Antibody Fv design against an AraC-type DNA-binding domain-containing protein

The target, an AraC-type DNA-binding domain-containing protein from Actinomycetes: MFVDAFGKTPIAYLTMLRVQEMARLLRESDLSVAAVGRCVGWSSRSRATEAFIEHVGLSPSRYRSMRPVVADR

The starting heavy and light chains, each numbered sequentially: VH: QVQLQQSGAELVKPGASVKLSCKASGYTFTDYDMYWVKQRPGQGLEWIGEIDPEDGSTNFNEKFKSKATLTVDKSSSTAYMQLSSLTSEDSAVYYCTRSGIAKYWGQGTLVTVSA VL: DIQMTQSPASLSVSVGETVTITCRASENIYNLLAWYQQKQGKSPQLLVYAASYLADGVPSRFSGSGSGTQYSLKINSLQSEDFGSYYCQHYDDSSSTFGGGTKLEIK

The two are predicted to dock like this:
Amino acid sequence: MFVDAFGKTPIAYLTMLRVQEMARLLRESDLSVAAVGRCVGWSSRSRATEAFIEHVGLSPSRYRSMRPVVADR
Amino acid sequence: QVQLQQSGAELVKPGASVKLSCKASGYTFTDYDMYWVKQRPGQGLEWIGEIDPEDGSTNFNEKFKSKATLTVDKSSSTAYMQLSSLTSEDSAVYYCTRSGIAKYWGQGTLVTVSA
Amino acid sequence: DIQMTQSPASLSVSVGETVTITCRASENIYNLLAWYQQKQGKSPQLLVYAASYLADGVPSRFSGSGSGTQYSLKINSLQSEDFGSYYCQHYDDSSSTFGGGTKLEIK
């Protein structure tokens, strides 16, 4: 895998951008995972969750629990 | 300000059904899952299940799958729980709460099942 | 299903003491754990989420800690308003489980 893998296809690039925005919303809001998914264009909670796990390696709830601002700390 | 206003106490007979309501205000109803929790007198808390208000999809504690039915009315920002085939084991206070991290709770609805 | 074993079931303590309440999960729950306080006749109130994050407005004498399968709530310098029941909760994207509760009583 090389640096430009994120830009190889338009669909893969869009999915990466959606997941990055999900990660931000999970850190910065208390919205439900389903609501976060809808904010980035996924109407299905399961599709949003699968995409997030595939790209981040953690479930949205687990990610939210393990990404404390104060722990970067 | 976020509020969850629950329906009033219910006195019902064994074998009947009851439908409890939880009216949400002060936030966008479809942005958060709605949870339901049972508490028998002098006992602990039990999670019943949850509903996504946007599409009505649900998840249940297996113990309650045949007992409880969860629905929503998006136009009135109201969640409902129907309890069926009531027994004395269903006598409890029932809470609605917003999201899995339950910062906001309804005031609870007492259900008493008595012959 | 994940089981949550909370201990002790009850405590009798005095104002000013420090107490620790524990929850053990049947498997790793990755800090997906909350603590609640419930005063008699009232709805539960969130104290701690994500194992160690204090909810807004909760006094700093409360703290949560732990990881993996072992979690604790600590109350330093107990105040009279702290008496009541305490519950841990494991939560995830599709399910939730509460601990059995701890009743905290004065003396």

All structures and effects on binding were computed, and none was measured by experiment.

Round 1 changed heavy aspartate 31 to asparagine and heavy glutamate 54 to tyrosine. The aspartate had touched target Leu31 and hydrogen-bonded to Ser32, and the glutamate had rested against target Arg38. The predicted outcome was better binding, and this design became the reference. Both new residues kept those contacts. An aromatic ring may suit the flat end of Arg38, though neither change was tested alone.

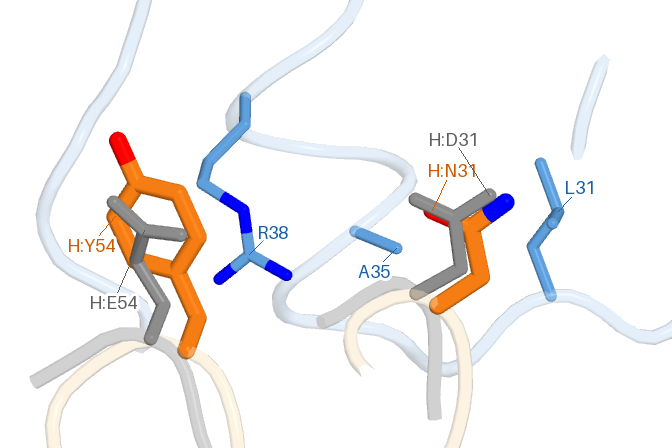
Heavy aspartate 31 to asparagine and glutamate 54 to tyrosine near target Leu31 and Arg38, with old side chains gray, new ones orange and target residues blue. In every panel, a dashed line is a polar contact in that particular model; the text counts only contacts that most of the models share.

Round 2 changed heavy tyrosine 32 to isoleucine and light tyrosine 30 to glutamine. The heavy tyrosine had hydrogen-bonded to target Asp30 and covered Leu31, while the light one had touched target Arg62 and Ser65. With these changes, the target was expected to be held far more weakly, so the reference stood. No reliable binding arrangement emerged, perhaps because two separate patches lost their rings at once.

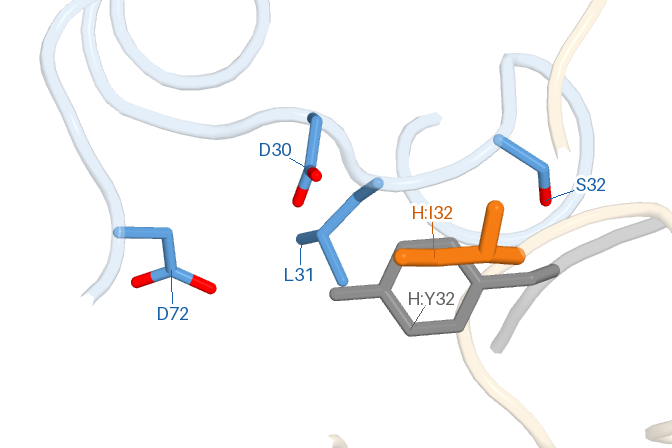
Heavy tyrosine 32 to isoleucine near target Asp30 and Leu31.

Round 3 changed heavy tyrosine 54, against target Arg38, to histidine, and light alanine 50, against target Ser65, to valine. The modelled interface became weaker, and the pair was dropped. Histidine still met Arg38, and valine reached target Pro68 as well as Ser65, but light Tyr49 lost Pro68. The smaller ring may have covered the arginine less well, or valine may have crowded its neighbours.

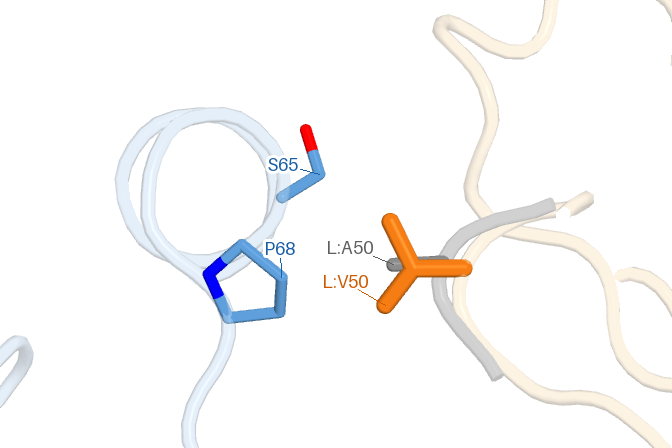
Light alanine 50 to valine near target Ser65 and Pro68.

Round 4 changed light tyrosine 30 to glutamine and light tyrosine 53 to lysine. The old rings had lain against target Arg62 and Pro68, respectively. Built into the reference, the changes loosened predicted binding and were not kept. Glutamine stayed on Arg62 and lysine hydrogen-bonded to the target backbone at Ser65 and Arg67, but light Leu32 and Tyr49 lost packing. The new bonds apparently did not repay that loss. Since this glutamine still allowed a defined complex, suspicion for round 2 leaned toward the heavy isoleucine.

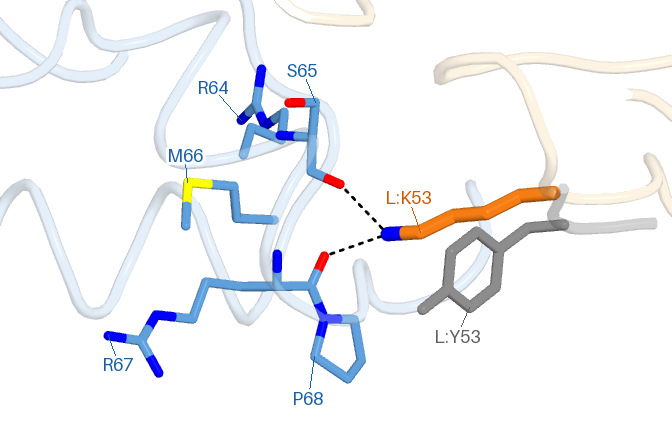
Light tyrosine 53 to lysine near target Ser65, Arg67 and Pro68.

Round 5 changed light aspartate 93, which had hydrogen-bonded to target Ser61, to glutamate, and light serine 94, which had no lasting contact, to tyrosine. Modelling suggested that the binder gained affinity, making this the reference. Glutamate hydrogen-bonded to target Ser59 and Ser61, touched Val33 and bonded to Arg45 through its own backbone. Tyrosine settled against target Thr49. Light Leu32 lost target Ser65, but the longer reach of both new residues probably outweighed that.

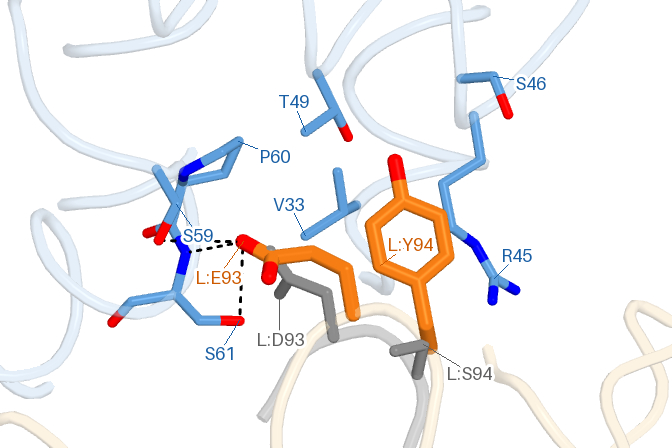
Light aspartate 93 to glutamate and serine 94 to tyrosine near target Val33, Thr49, Ser59 and Ser61.

Round 6 changed heavy tyrosine 54 to arginine, heavy asparagine 59 to arginine and heavy isoleucine 101 to tryptophan. The tyrosine had covered target Arg38, the asparagine had grazed target Arg45, and the isoleucine had no stable contact. The result was a large decline in predicted binding, and the reference was retained. The new arginines sat close to target Arg38 and Arg45, making charge repulsion the likely cause. Tryptophan found no partner, and light Glu93 lost target Val33 and Arg45.

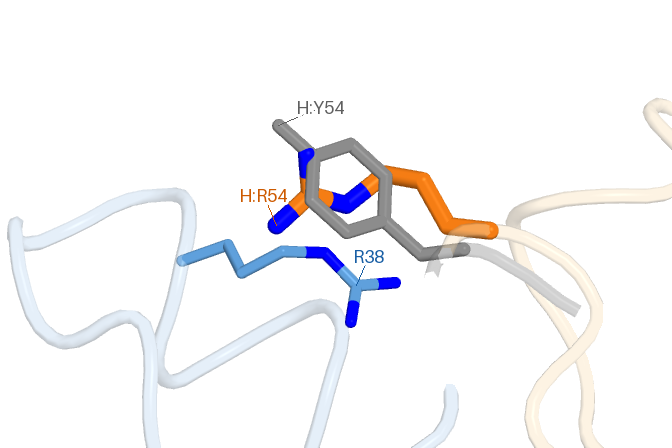
Heavy tyrosine 54 to arginine near target Arg38.

Round 7 changed heavy tyrosine 32, on target Asp30 and Leu31, to histidine, and heavy alanine 102, which had no lasting contact, to isoleucine. The target was predicted to be held about equally tightly, so neither was adopted. Histidine lay against Asp30 and hydrogen-bonded to its backbone, while isoleucine only brushed it. A ring able to donate a hydrogen bond seemed sufficient here, consistent with round 2.

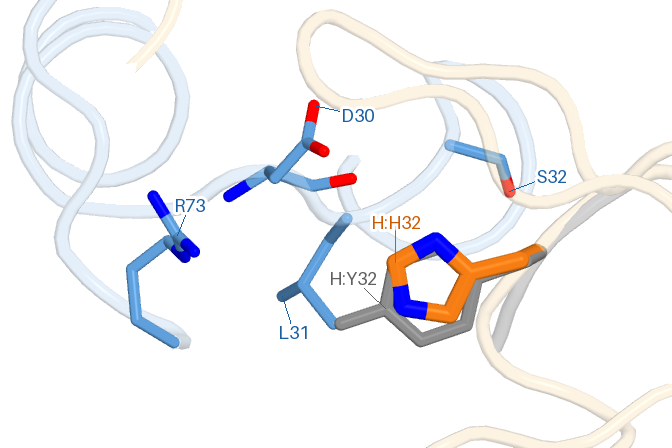
Heavy tyrosine 32 to histidine near target Asp30 and Leu31.

Round 8 changed heavy arginine 98 to glutamine and light glutamate 93 to leucine. The arginine had formed a salt bridge with target Asp30, and the glutamate had hydrogen-bonded to target Ser59 and Ser61. The computed interface became much weaker, and both were discarded. The binder could not be placed with confidence. Glutamine lacks the charge for that bridge and leucine's side chain cannot hydrogen-bond, so either loss could have been responsible.

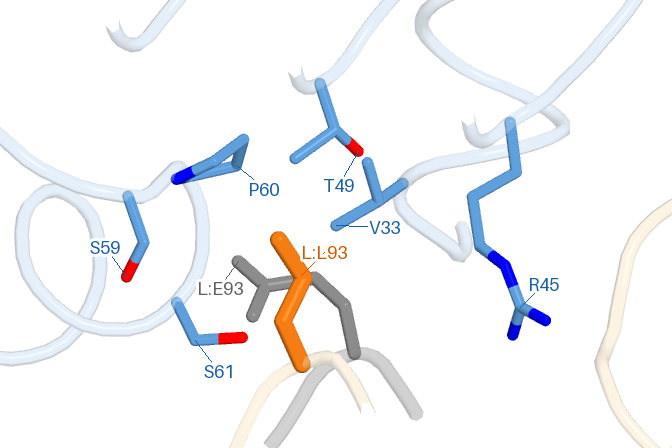
Light glutamate 93 to leucine near target Val33, Ser59 and Ser61.

Round 9 changed heavy glutamate 50 to leucine, heavy lysine 103 to leucine and light tyrosine 30 to arginine. The old residues had, respectively, formed a salt bridge with target Arg45, grazed Asp72 and rested on Arg62. Together the changes roughly preserved predicted binding, and the reference stayed. The bridge vanished, heavy Leu103 made no steady contact, and the new arginine packed against Arg62 despite their like charges. Light Glu93 and Tyr94 gained packing on target Pro60 and Arg45, possibly compensating, though light Leu32 and Tyr53 lost some.

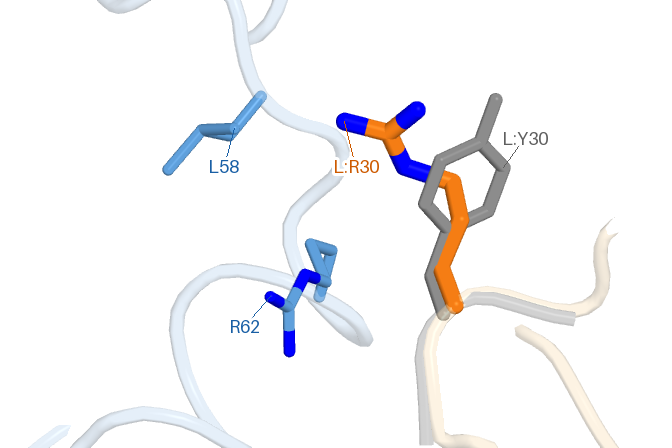
Light tyrosine 30 to arginine near target Leu58 and Arg62.

Round 10 changed heavy threonine 30 to glycine and heavy tyrosine 54 to phenylalanine. Both had met target Arg38, the threonine through a backbone hydrogen bond. Modelling suggested that the binder retained about the same affinity, and the pair was not carried forward. Glycine kept the bond and phenylalanine kept the packing, so the threonine side chain and tyrosine hydroxyl both appeared dispensable.

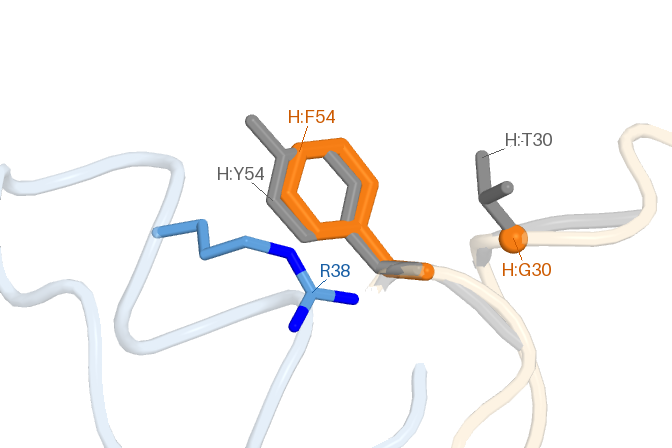
Heavy threonine 30 to glycine and tyrosine 54 to phenylalanine near target Arg38.

Round 11 changed heavy isoleucine 101 to lysine, light tyrosine 30 to phenylalanine and light leucine 32 to glutamate. The isoleucine had no stable contact, both light residues had touched target Arg62, and the leucine had also touched Ser61. Predicted binding improved, and this became the reference. Glutamate formed a salt bridge with Arg62 and hydrogen-bonded to its backbone and to Ser61, while light Glu93 lost a bond to that serine. Phenylalanine spanned target Arg62 and Met66, and lysine only skimmed the target. Matching the arginine's charge plausibly helped, but was not isolated.

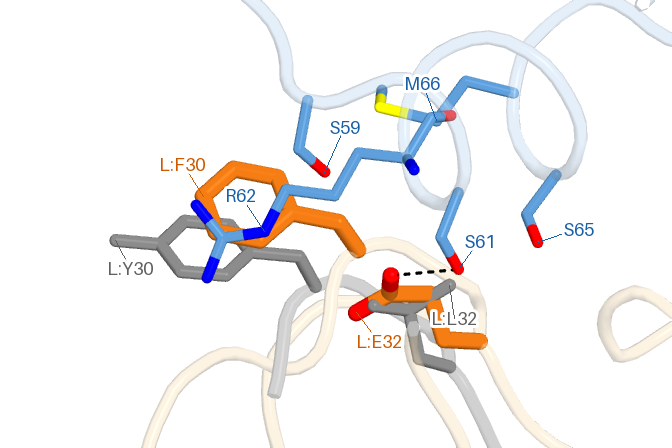
Light leucine 32 to glutamate and tyrosine 30 to phenylalanine near target Ser61, Arg62 and Met66.

Round 12 changed heavy aspartate 33 to glycine, light tyrosine 53 to tryptophan and light aspartate 56 to glutamate. The old residues had, respectively, paired with target Arg45, rested on Pro68 and brushed Asp72. The target was expected to be held about as tightly as before, leaving the reference in place. None of the replacements made a firm contact. The contacts did not explain why losing a salt bridge and a packing partner cost so little.

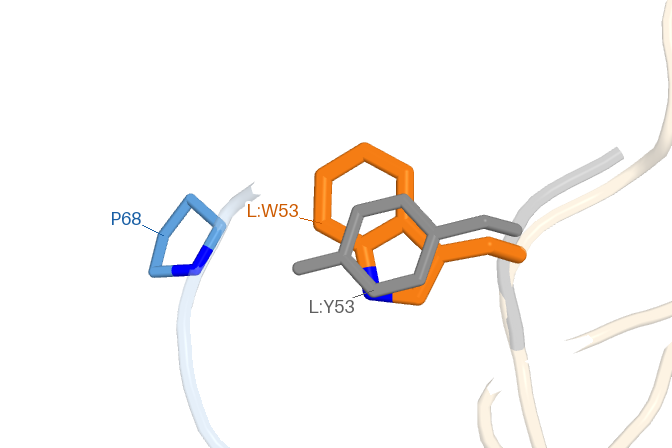
Light tyrosine 53 to tryptophan near target Pro68.

Round 13 changed light phenylalanine 30, on target Arg62 and Met66, to tyrosine, and light aspartate 56, just touching target Asp72, to tyrosine. The modelled interface became neither clearly stronger nor weaker, and neither change was kept. Light Tyr30 made the same contacts, and light Tyr56 merely grazed target Arg73. The two rings looked interchangeable at light 30, suggesting that the gain in round 11 arose elsewhere.

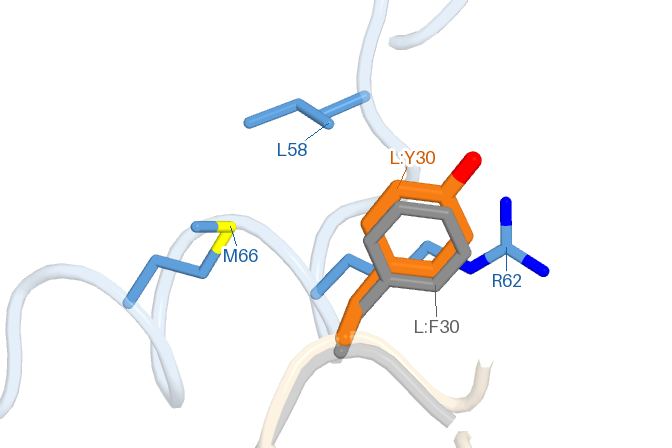
Light phenylalanine 30 to tyrosine near target Arg62 and Met66.

Round 14 changed heavy aspartate 52 to glutamate, heavy lysine 101 to asparagine, heavy alanine 102 to lysine and light tyrosine 53 to aspartate. The aspartate had formed a salt bridge with target Arg38 and the tyrosine had touched target Pro68, while the other two had little or no contact. The changes tightened predicted binding and gave a new reference. Glutamate kept the bridge and also reached target Ala34 and Arg45. Asparagine bonded through its backbone to target Asp30, which the lysine brushed. Light Asp53 formed a salt bridge with target Arg67, and light Tyr94 hydrogen-bonded to target Thr49. Charge matching probably contributed, fitting the poorer result with lysine at light 53.

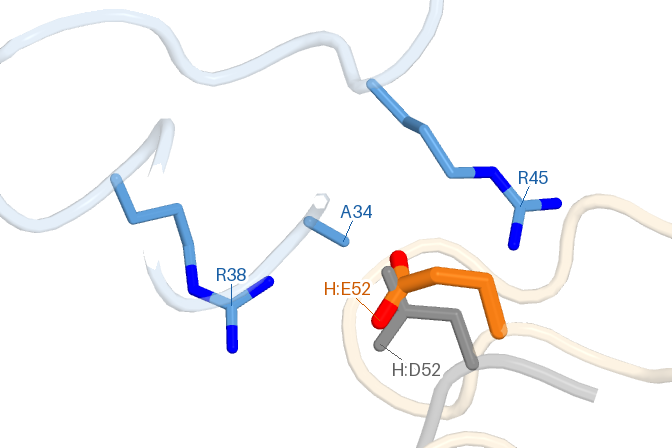
Heavy aspartate 52 to glutamate near target Ala34, Arg38 and Arg45.

Round 15 changed heavy lysine 102 to glycine, light phenylalanine 30 to threonine and light aspartate 92 to tyrosine. The ring had covered target Arg62 and Met66, while the lysine and aspartate had only brushed target Asp30 and Ser61, respectively. Modelling suggested that the binder lost much affinity, so the reference stood. No trustworthy complex was obtained. Threonine may have been too short to replace the ring, though a looser heavy loop or crowding by the tyrosine was also possible.

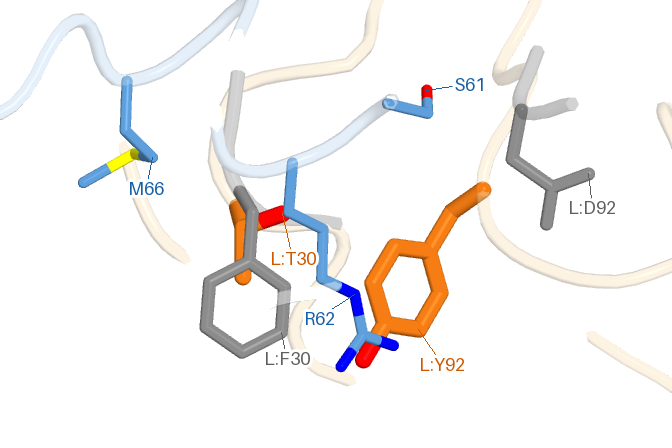
Light phenylalanine 30 to threonine and aspartate 92 to tyrosine, laid onto the reference pose near target Ser61, Arg62 and Met66.

Round 16 changed heavy glutamate 50 to tyrosine and light glutamate 32 to threonine. The heavy residue had formed a salt bridge with target Arg45, and the light one had hydrogen-bonded to target Ser61 and the Arg62 backbone. The outcome was little change in predicted binding, and the pair was set aside. Tyrosine packed against Arg45 and hydrogen-bonded to it, while threonine kept only the packing. Light Tyr94 lost its contacts, but light Glu93 regained a bond to Ser61, so the exchanges may have balanced.

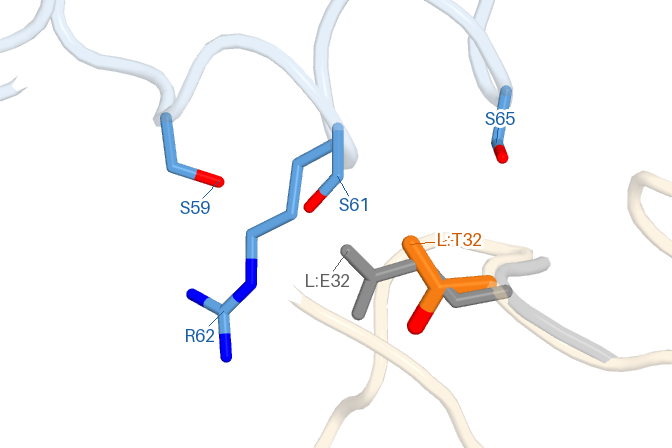
Light glutamate 32 to threonine near target Ser61 and Arg62.

The best design was the round 14 reference, which combined rounds 1, 5, 11 and 14 and was predicted to bind far better than the start: VH: QVQLQQSGAELVKPGASVKLSCKASGYTFTNYDMYWVKQRPGQGLEWIGEIEPYDGSTNFNEKFKSKATLTVDKSSSTAYMQLSSLTSEDSAVYYCTRSGNKKYWGQGTLVTVSA VL: DIQMTQSPASLSVSVGETVTITCRASENIFNELAWYQQKQGKSPQLLVYAASDLADGVPSRFSGSGSGTQYSLKINSLQSEDFGSYYCQHYDEYSSTFGGGTKLEIK

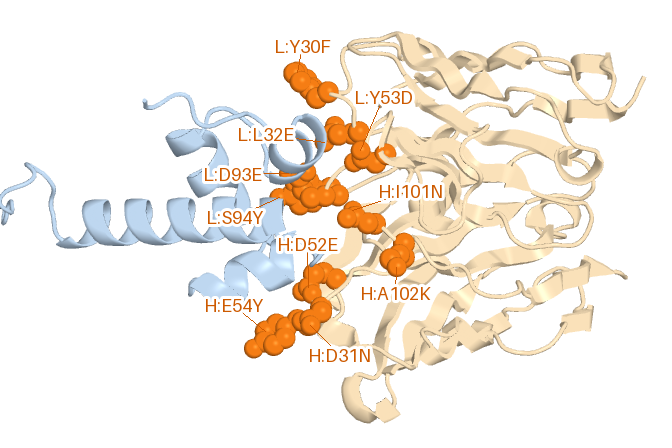
The final complex, with the target pale blue, the binder pale orange and side chains differing from the start as orange spheres.

Overall, the predictions favored acids and aromatic rings facing this target's arginines, although changes were always tested in groups. Target Arg38 was best served by glutamate at heavy 52 and tyrosine or phenylalanine at heavy 54, and target Arg67 by aspartate at light 53. Around target Ser61, Arg62 and Met66, the preferred set was a ring at light 30 and glutamates at light 32 and 93, with threonine tolerated at light 32. Tyrosine at light 94 extended the interface to target Thr49. The acids at heavy 33 and 50 paired with target Arg45, but each could be replaced while the other remained. Target Asp30 called for the opposite charge, from heavy Arg98, alongside a hydrogen-bonding ring at heavy 32 and contact from heavy Asn101.

The predictions argued against placing arginines opposite target Arg38 and Arg45, stripping the charges from heavy 98 and light 93 together, and putting isoleucine at heavy 32 or glutamine or threonine at light 30.